How can a protein grip a patch where greasy side chains lie right beside charged ones? This site on the addiction module toxin RelE, from Cyclobacteriaceae, posed that problem. Its helices presented leucine, valine and phenylalanine among glutamates and aspartates. Covering nonpolar surface is generally favorable, but taking water away from a carboxylate is costly unless a polar partner replaces it.

The target sequence was: MKVNVQLSKEAENDVLESFRWYESAKKGLGDEFLERLDFALNVIGENPVAYSFRYKKLVRAYPMNQFPFLILYIVKEGFVDVISIFHTSQNPKVWKKRI

The binder was a nanobody, numbered sequentially along its chain, and it started as: QVQLVESGGGLVQPRGSLRLSCAASGFTFMLYAMSWYRQAPGKEREMVSTISFAGGSTNYSDSVKGRFTISRDNAKNTVYLHMNSLKPEDTAVYYCNAPNREDIPWGQGTQVTVSS

Modelled complex:
Amino acid sequence: MKVNVQLSKEAENDVLESFRWYESAKKGLGDEFLERLDFALNVIGENPVAYSFRYKKLVRAYPMNQFPFLILYIVKEGFVDVISIFHTSQNPKVWKKRI
Amino acid sequence: QVQLVESGGGLVQPRGSLRLSCAASGFTFMLYAMSWYRQAPGKEREMVSTISFAGGSTNYSDSVKGRFTISRDNAKNTVYLHMNSLKPEDTAVYYCNAPNREDIPWGQGTQVTVSS
């Protein structure tokens, strides 16, 4: 059974920032980023526990293949809470304060 | 102000077609999955179809699968429901909303009536 996957407000802002950055680099690249993210979120919803913990036994990470991002999420009762769309070159403290 | 406005309903003959639209404003539409729901008189509102935010995944209830098609245009902040092969059982008020976002208020809906 597919689990609902929700972006937190902070994760929504992460997506918007990355979208704008990719669009400024090349028109249409932001749309490609969104398509890959959408695919990844659907995969997570199909089996949320398939991906390894990144922080304690709480935060899991899904590595996006074509973009240097991790989708960081917590499995909650009845849904998945995506807390960050994290660029792998950034400081992890960015998302650790969202817990 | 978050707002969802449904349109495109009407009276149609059996086996007819309609295209519903839902215009969204006041939130970042392109980041939300969207669903169509319907409510017949005296019945609970039921989910009809869902589309992921980039459009890569769609789902349909068994009662409409093969007849209805959900789509979206993120540049226009709009989600659509293309309804074909309509039956009297499809008569209802149709609504859009974002599943799992209880903070998005329901619109007024759009009435679809399929003559018997």
């Amino acid at each position: 059974m597919k689990v609902n996957v929700q972006l937190s407000k902070e994760a929504e802002n992460d997506v918007l920032e990355s979208f704008r950055w990719y669009e400024s680099a090349k028109k249409g690249l932001g749309d490609e980023f969104l398509e890959r993210l959408d695919f990844a979120l659907n995969v997570i919803g199909e089996n949320p526990v398939a991906y390894s913990f990144r922080y304690k036994k709480l935060v899991r990470a899904y590595p996006m293949n074509q973009f240097p991002f991790l989708i960081l999420y917590i499995v909650k009762e009845g849904f998945v809470d995506v807390i960050s769309i994290f660029h792998t070159s950034q400081n992890p403290k960015v998302w650790k304060k969202r817990i | 102000q978050v707002q969802l406005v449904e349109s495109g309903g009407g009276l149609v003959q059996p086996r007819g077609s309609l295209r519903l639209s839902c215009a969204a404003s006041g939130f970042t539409f392109m980041l939300y999955a969207m669903s169509w729901y319907r409510q017949a008189p005296g019945k609970e509102r039921e989910m009809v179809s869902t589309i992921s935010f980039a459009g890569g995944s769609t789902n349909y209830s068994d009662s409409v699968k093969g007849r209805f098609t959900i789509s979206r245009d993120n540049a226009k902040n709009t989600v659509y429901l293309h309804m074909n092969s309509l039956k009297p059982e499809d008569t209802a008020v149709y609504y859009c909303n974002a599943p799992n976002r209880e903070d998005i208020p329901w619109g007024q809906g759009t009435q679809v009536t399929v003559s018997s």

All structures and binding effects described here were computed, and only experiments could confirm them. Each variant was made from the best design so far, called the template, and compared with it.

In the starting model, the binder's CDR1 loop laid T28, M30, L31 and Y32 along the target helix bearing E12, V15, L16 and F19. From CDR2, S52, F53 and A54 met the target around L34 and D38. From CDR3, N100 reached target N4, and R101 formed a salt bridge with target E12.

The first mutation, A54→S in CDR2, scored level with the template. The alanine had rested against target L34, E35 and D38, with a backbone hydrogen bond to D38. Serine kept those neighbors and also hydrogen-bonded to D38. Elsewhere, binder N74 gained a contact with target L34, while binder T28 lost its contact with target L16. The hydroxyl seemed to fit beside the acids without adding any net benefit, and the template stayed as it was.

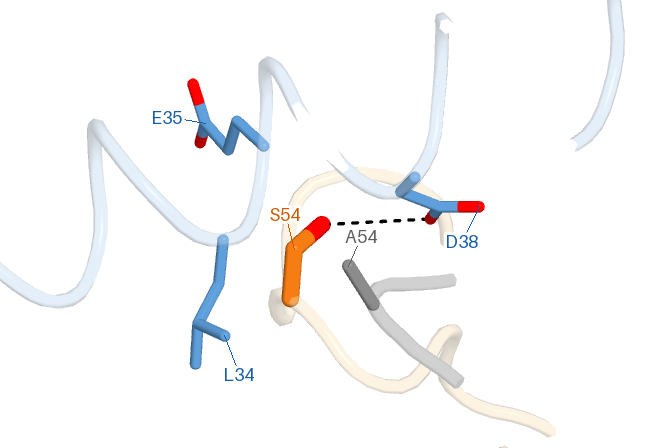
A54→S is shown with the old side chain in gray, the new one in orange, and target L34, E35 and D38 in blue. Each close-up shows one of several predicted models, with close polar atoms joined by dashes; the description keeps to bonds found in a majority of the models.

Y32→F in CDR1 left predicted binding essentially unchanged. Tyrosine had both leaned on target E12 and hydrogen-bonded to it, whereas phenylalanine, which lacks the hydroxyl, had no lasting contact with the target. The bond was apparently worth little, perhaps because water can serve an exposed glutamate about as well. Y32 was retained.

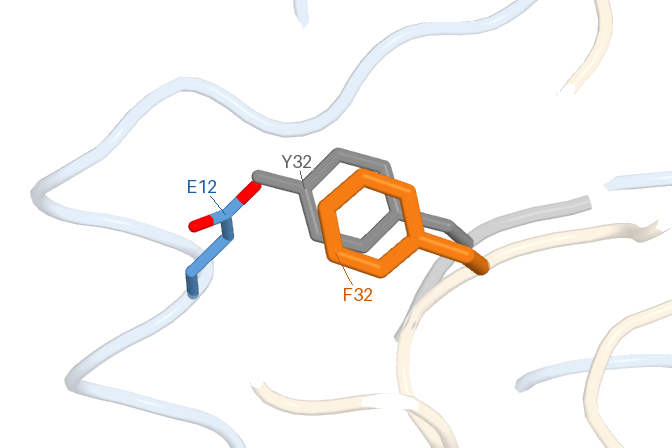
Y32→F is shown beside target E12.

The variant carrying L31→Q, also in CDR1, ranked far lower than the template. Leucine had been nestled against target E12 and V15, and with glutamine the binder could no longer be placed reliably. The two side chains are similar in size, so the likely problem was polarity: an amide pressed against a valine gives up water and receives no hydrogen bond in return.

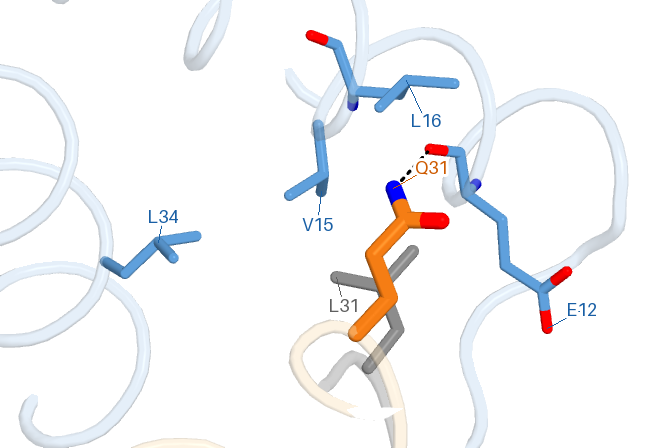
L31→Q appears among target E12, V15, L16 and L34.

With N100→T in CDR3, the modelled interaction was about as strong as before. Threonine still touched target N4 but lacked the hydrogen bond that asparagine had made to it. Here too a polar contact looked dispensable, and the mutation was not carried forward.

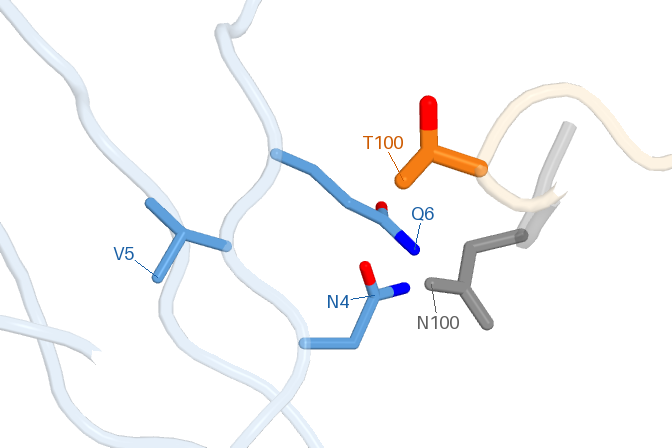
N100→T is drawn with target N4, V5 and Q6.

T28→Y in CDR1 was predicted neither to improve nor to impair binding. Both the small threonine and the large tyrosine lay against target L16. There was evidently room for an aromatic ring, but the ring found no new partner, and the template kept its threonine.

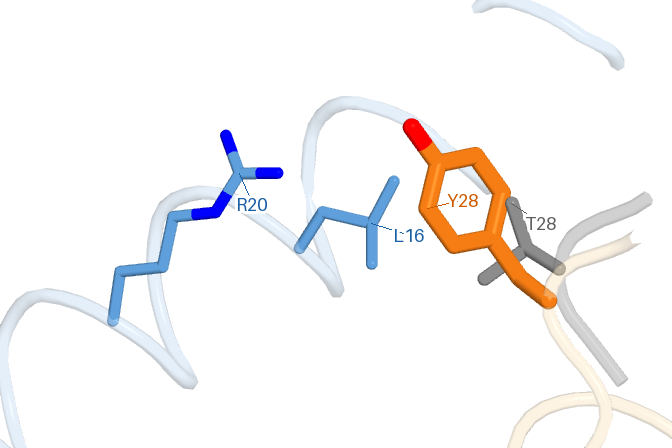
T28→Y is shown near target L16 and R20.

N100→G removed the side chain at that CDR3 position altogether, and the variant ranked alongside the template. The packing and hydrogen bond with target N4 gave way to a glancing contact with target Q6. Taken with the threonine variant, this suggested that the side chain at binder position 100 contributed little. The template was again unchanged.

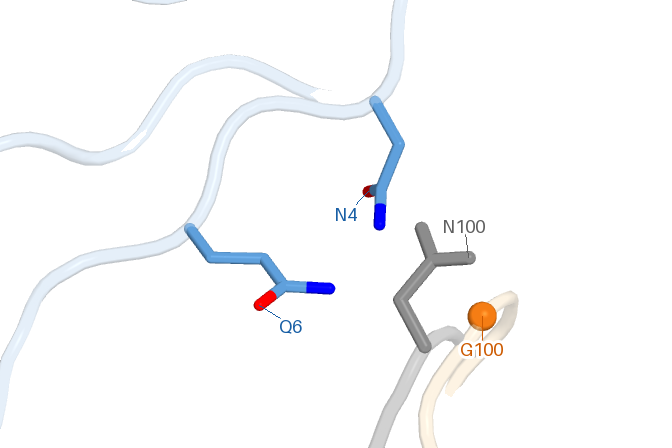
N100→G appears with target N4 and Q6.

The paired CDR2 mutations S52→A and S57→E were predicted to destabilize the complex. Binder S52 had hydrogen-bonded to target D38, while binder S57 had only grazed target N42. The variant had no dependable binding geometry. Alanine removed a hydrogen-bond donor and glutamate brought negative charge toward an acidic surface, so either could have been responsible, and the pair was set aside.

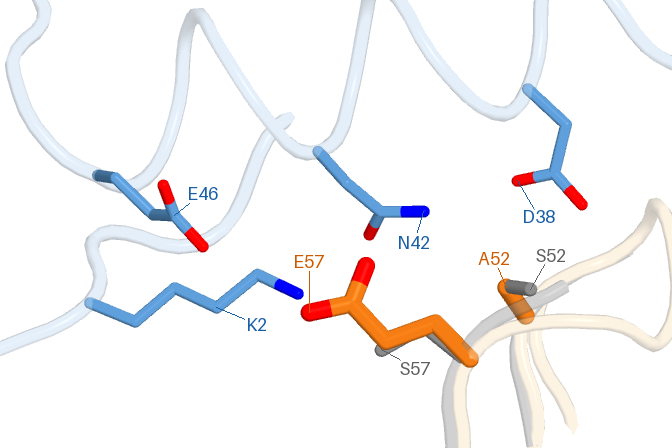
The S52→A and S57→E variant is laid onto the template's pose, with target K2, D38, N42 and E46.

S52→D on its own scored below the template. A hydroxyl that had bonded to target D38 became a carboxylate, and the binder's position on the target became uncertain. Repulsion between the two aspartates was a plausible cause, as was the loss of the donor, which this variant shared with the previous one.

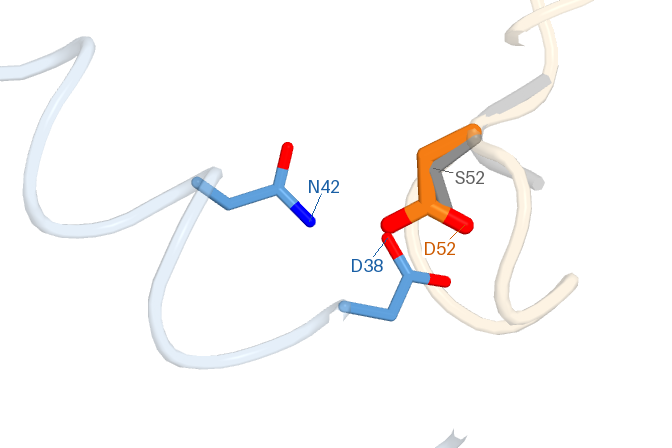
S52→D is superimposed on the template's pose, beside target D38 and N42.

L31→R in CDR1 was predicted to impair binding severely. Leucine's fit against target E12 and V15 was not replaced by any convincing arrangement. A positive charge might have seemed a natural match for E12, but arginine is long and its charged end is costly to bury. Like the glutamine result, this pointed to the nonpolar surface around V15 as what mattered most to this binder position.

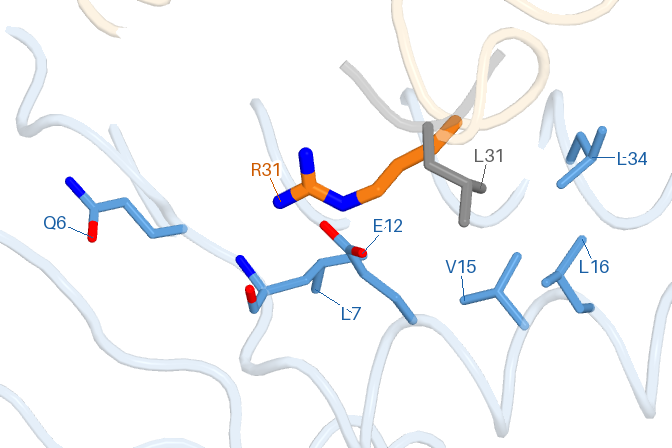
L31→R is drawn among target Q6, L7, E12, V15, L16 and L34.

At the same position, L31→V scored on a par with the template. The shorter valine held on to target V15 but no longer reached E12, and binder R101 came close to the like charge of target K9. That these changes were tolerated supported the idea that hydrophobic character counted for more here than exact length. With no gain from valine, leucine stayed.

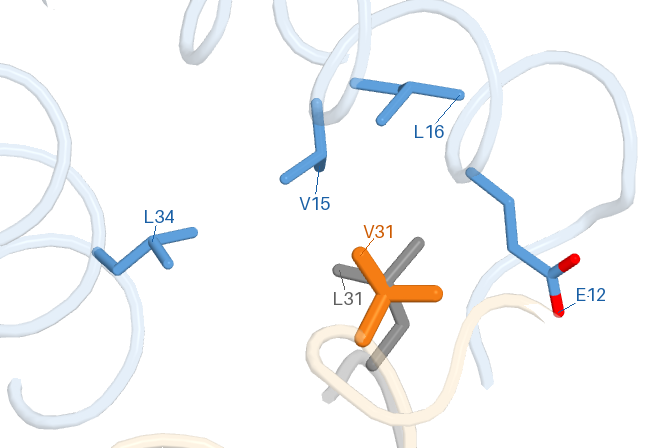
L31→V is shown with target E12, V15, L16 and L34.

When A54→N and G55→V were made together in CDR2, the modelled interaction got weaker. Binder A54 had sat close against target L34, E35 and D38, with G55 just brushing D38, and the variant could not be positioned with confidence. Larger side chains may have crowded the helix, or the loop may have needed a backbone shape that glycine adopts more easily than valine. The two effects could not be separated.

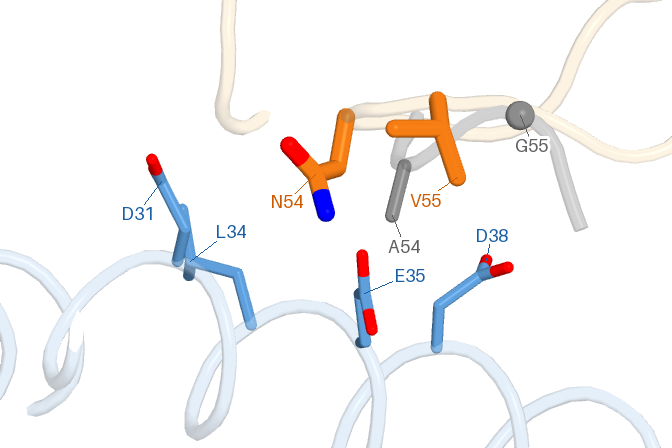
A54→N and G55→V appear opposite target D31, L34, E35 and D38.

The CDR1 mutation L31→P ranked lower than the template. Where leucine had met target E12 and V15, no trustworthy contacts could be assigned to proline. Proline is largely nonpolar, which may be why it cost less than glutamine or arginine. Its ring, however, restricts the backbone and projects only a short way, so the position probably required a suitable shape as well as hydrophobicity.

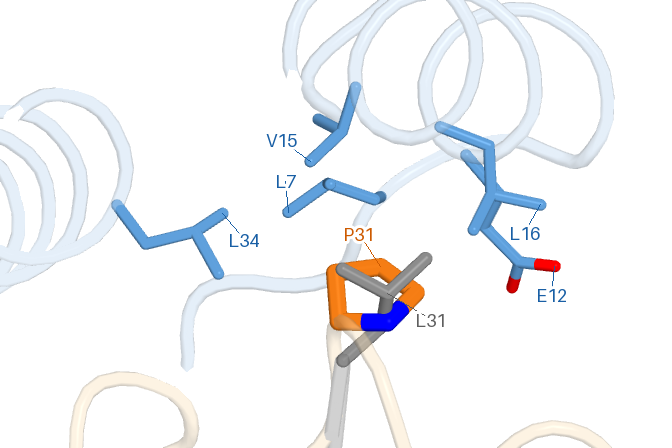
L31→P is drawn with target L7, E12, V15, L16 and L34.

One residue earlier in CDR1, M30→I scored far above the template. Methionine had lain on target L16 and F19. Isoleucine kept both and added L34, bridging nonpolar residues from the two helical stretches of the site. The binder also shifted: its framework residue N74 came against target F19, while its T28 left target L16, its S52 lost the hydrogen bond to target D38, and its F53 drew away from target L37.

Isoleucine is branched and less flexible than methionine, so it may have filled this hydrophobic patch more snugly while giving up less freedom. The shift also showed that the bond from binder S52 was not needed in every pose. This variant became the template.

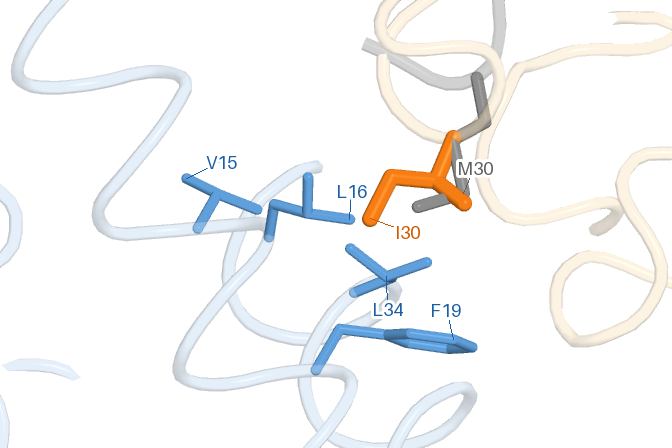
M30→I is shown among target V15, L16, F19 and L34.

Adding A33→K in CDR1 and F53→M in CDR2 was predicted to improve binding. In the template, binder F53 had touched target L34 and D38. Methionine kept these and reached L37 as well, perhaps because a flexible chain could follow the helix more closely than a rigid ring. Neither alanine nor lysine at binder position 33 made a persistent target contact, although a positive charge could have been attracted to the acidic site from a distance. Binder T28 also gained a hydrogen bond to target E12. Neither mutation was tested alone, so the credit belonged to the pair, and both entered the template.

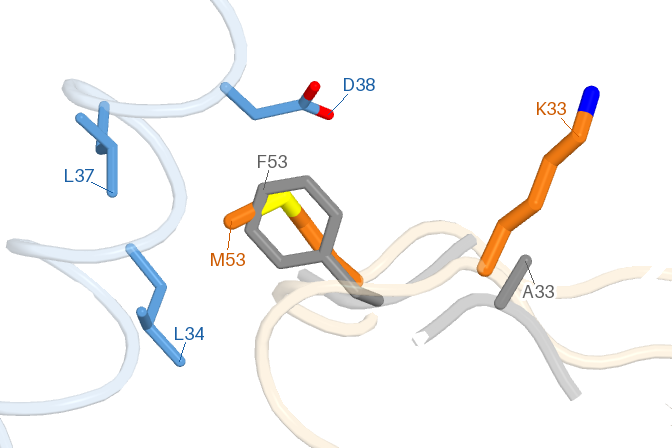
F53→M and A33→K are shown with target L34, L37 and D38.

A54→S, now made on the template containing I30, K33 and M53, was predicted to stabilize the complex. Alanine and serine both rested on target L34 and E35, so the contacts did not explain the gain. A small hydroxyl may simply have suited the acidic surroundings in this pose. The same mutation had been neutral in the starting design, a reminder that the effect of a substitution can depend on the rest of the interface. S54 was carried forward.

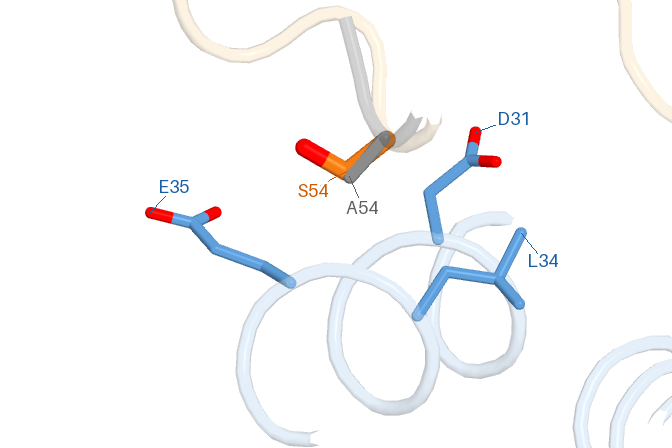
A54→S appears beside target D31, L34 and E35.

I30→M and S54→A together restored two starting residues, and the modelled interaction became weaker. Methionine touched target F19 and L34 but lacked isoleucine's contact with L16. Alanine traded target L34 for D31 and stayed on E35, to which it made a backbone hydrogen bond. As the binder moved, its L31 met target L16, its Y32 met target E12, and its K33 approached the like charge of target K2. Binder T28 lost its bond to target E12, and binder N74 lost both its packing on target F19 and a hydrogen bond to target D31. The decline agreed with the earlier separate gains from I30 and S54, though it could not be divided between them, and the template kept both.

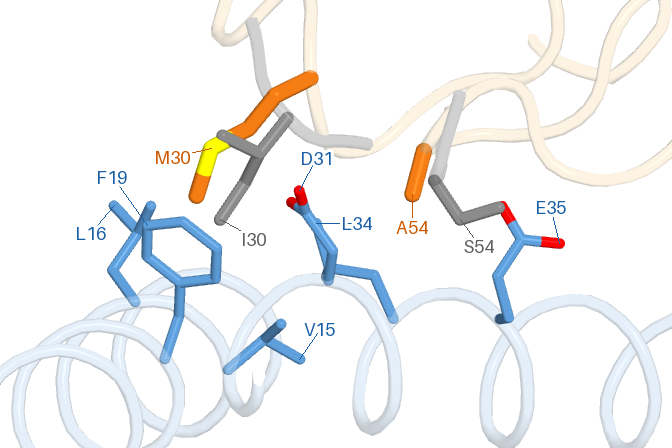
I30→M and S54→A are drawn with target V15, L16, F19, D31, L34 and E35.

The best design overall therefore carried M30→I, A33→K, F53→M and A54→S. It ranked far higher than the starting nanobody, and its interface was predicted with confidence.

Its sequence was: QVQLVESGGGLVQPRGSLRLSCAASGFTFILYKMSWYRQAPGKEREMVSTISMSGGSTNYSDSVKGRFTISRDNAKNTVYLHMNSLKPEDTAVYYCNAPNREDIPWGQGTQVTVSS

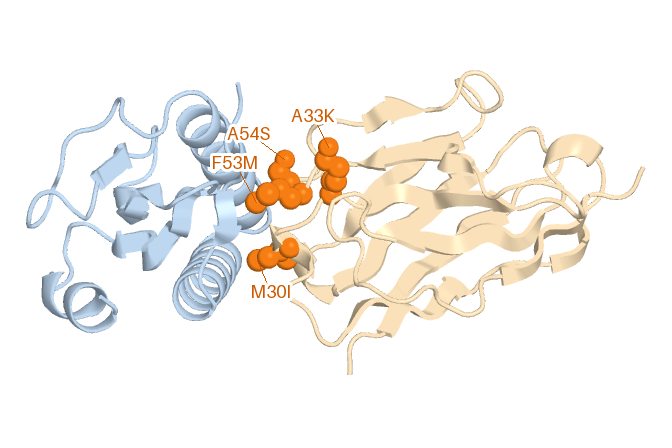
The whole final complex is shown with the target in pale blue, the binder in pale orange, and the side chains that differ from the start as orange spheres.

Against this target, the predictions favored an aliphatic center with small polar residues around it. The center consisted of a branched isoleucine at binder position 30, spanning target L16, F19 and L34, and a leucine at 31, against target L7, E12 and V15, where valine had also been tolerated in the starting design. A flexible methionine at binder position 53, favored jointly with lysine at 33, covered target L34, L37 and D38. Around these, binder S54 lay on target L34 and E35, binder T28 hydrogen-bonded to target E12, and binder N74 engaged target F19 and D31. The starting hydrogen bonds from binder positions 32 and 100 appeared to matter little.

The predictions argued most strongly against a polar or charged side chain at binder position 31. In the starting design they also disfavored proline there, aspartate at 52, alanine at 52 combined with glutamate at 57, and the bulkier pairing of asparagine and valine at 54 and 55.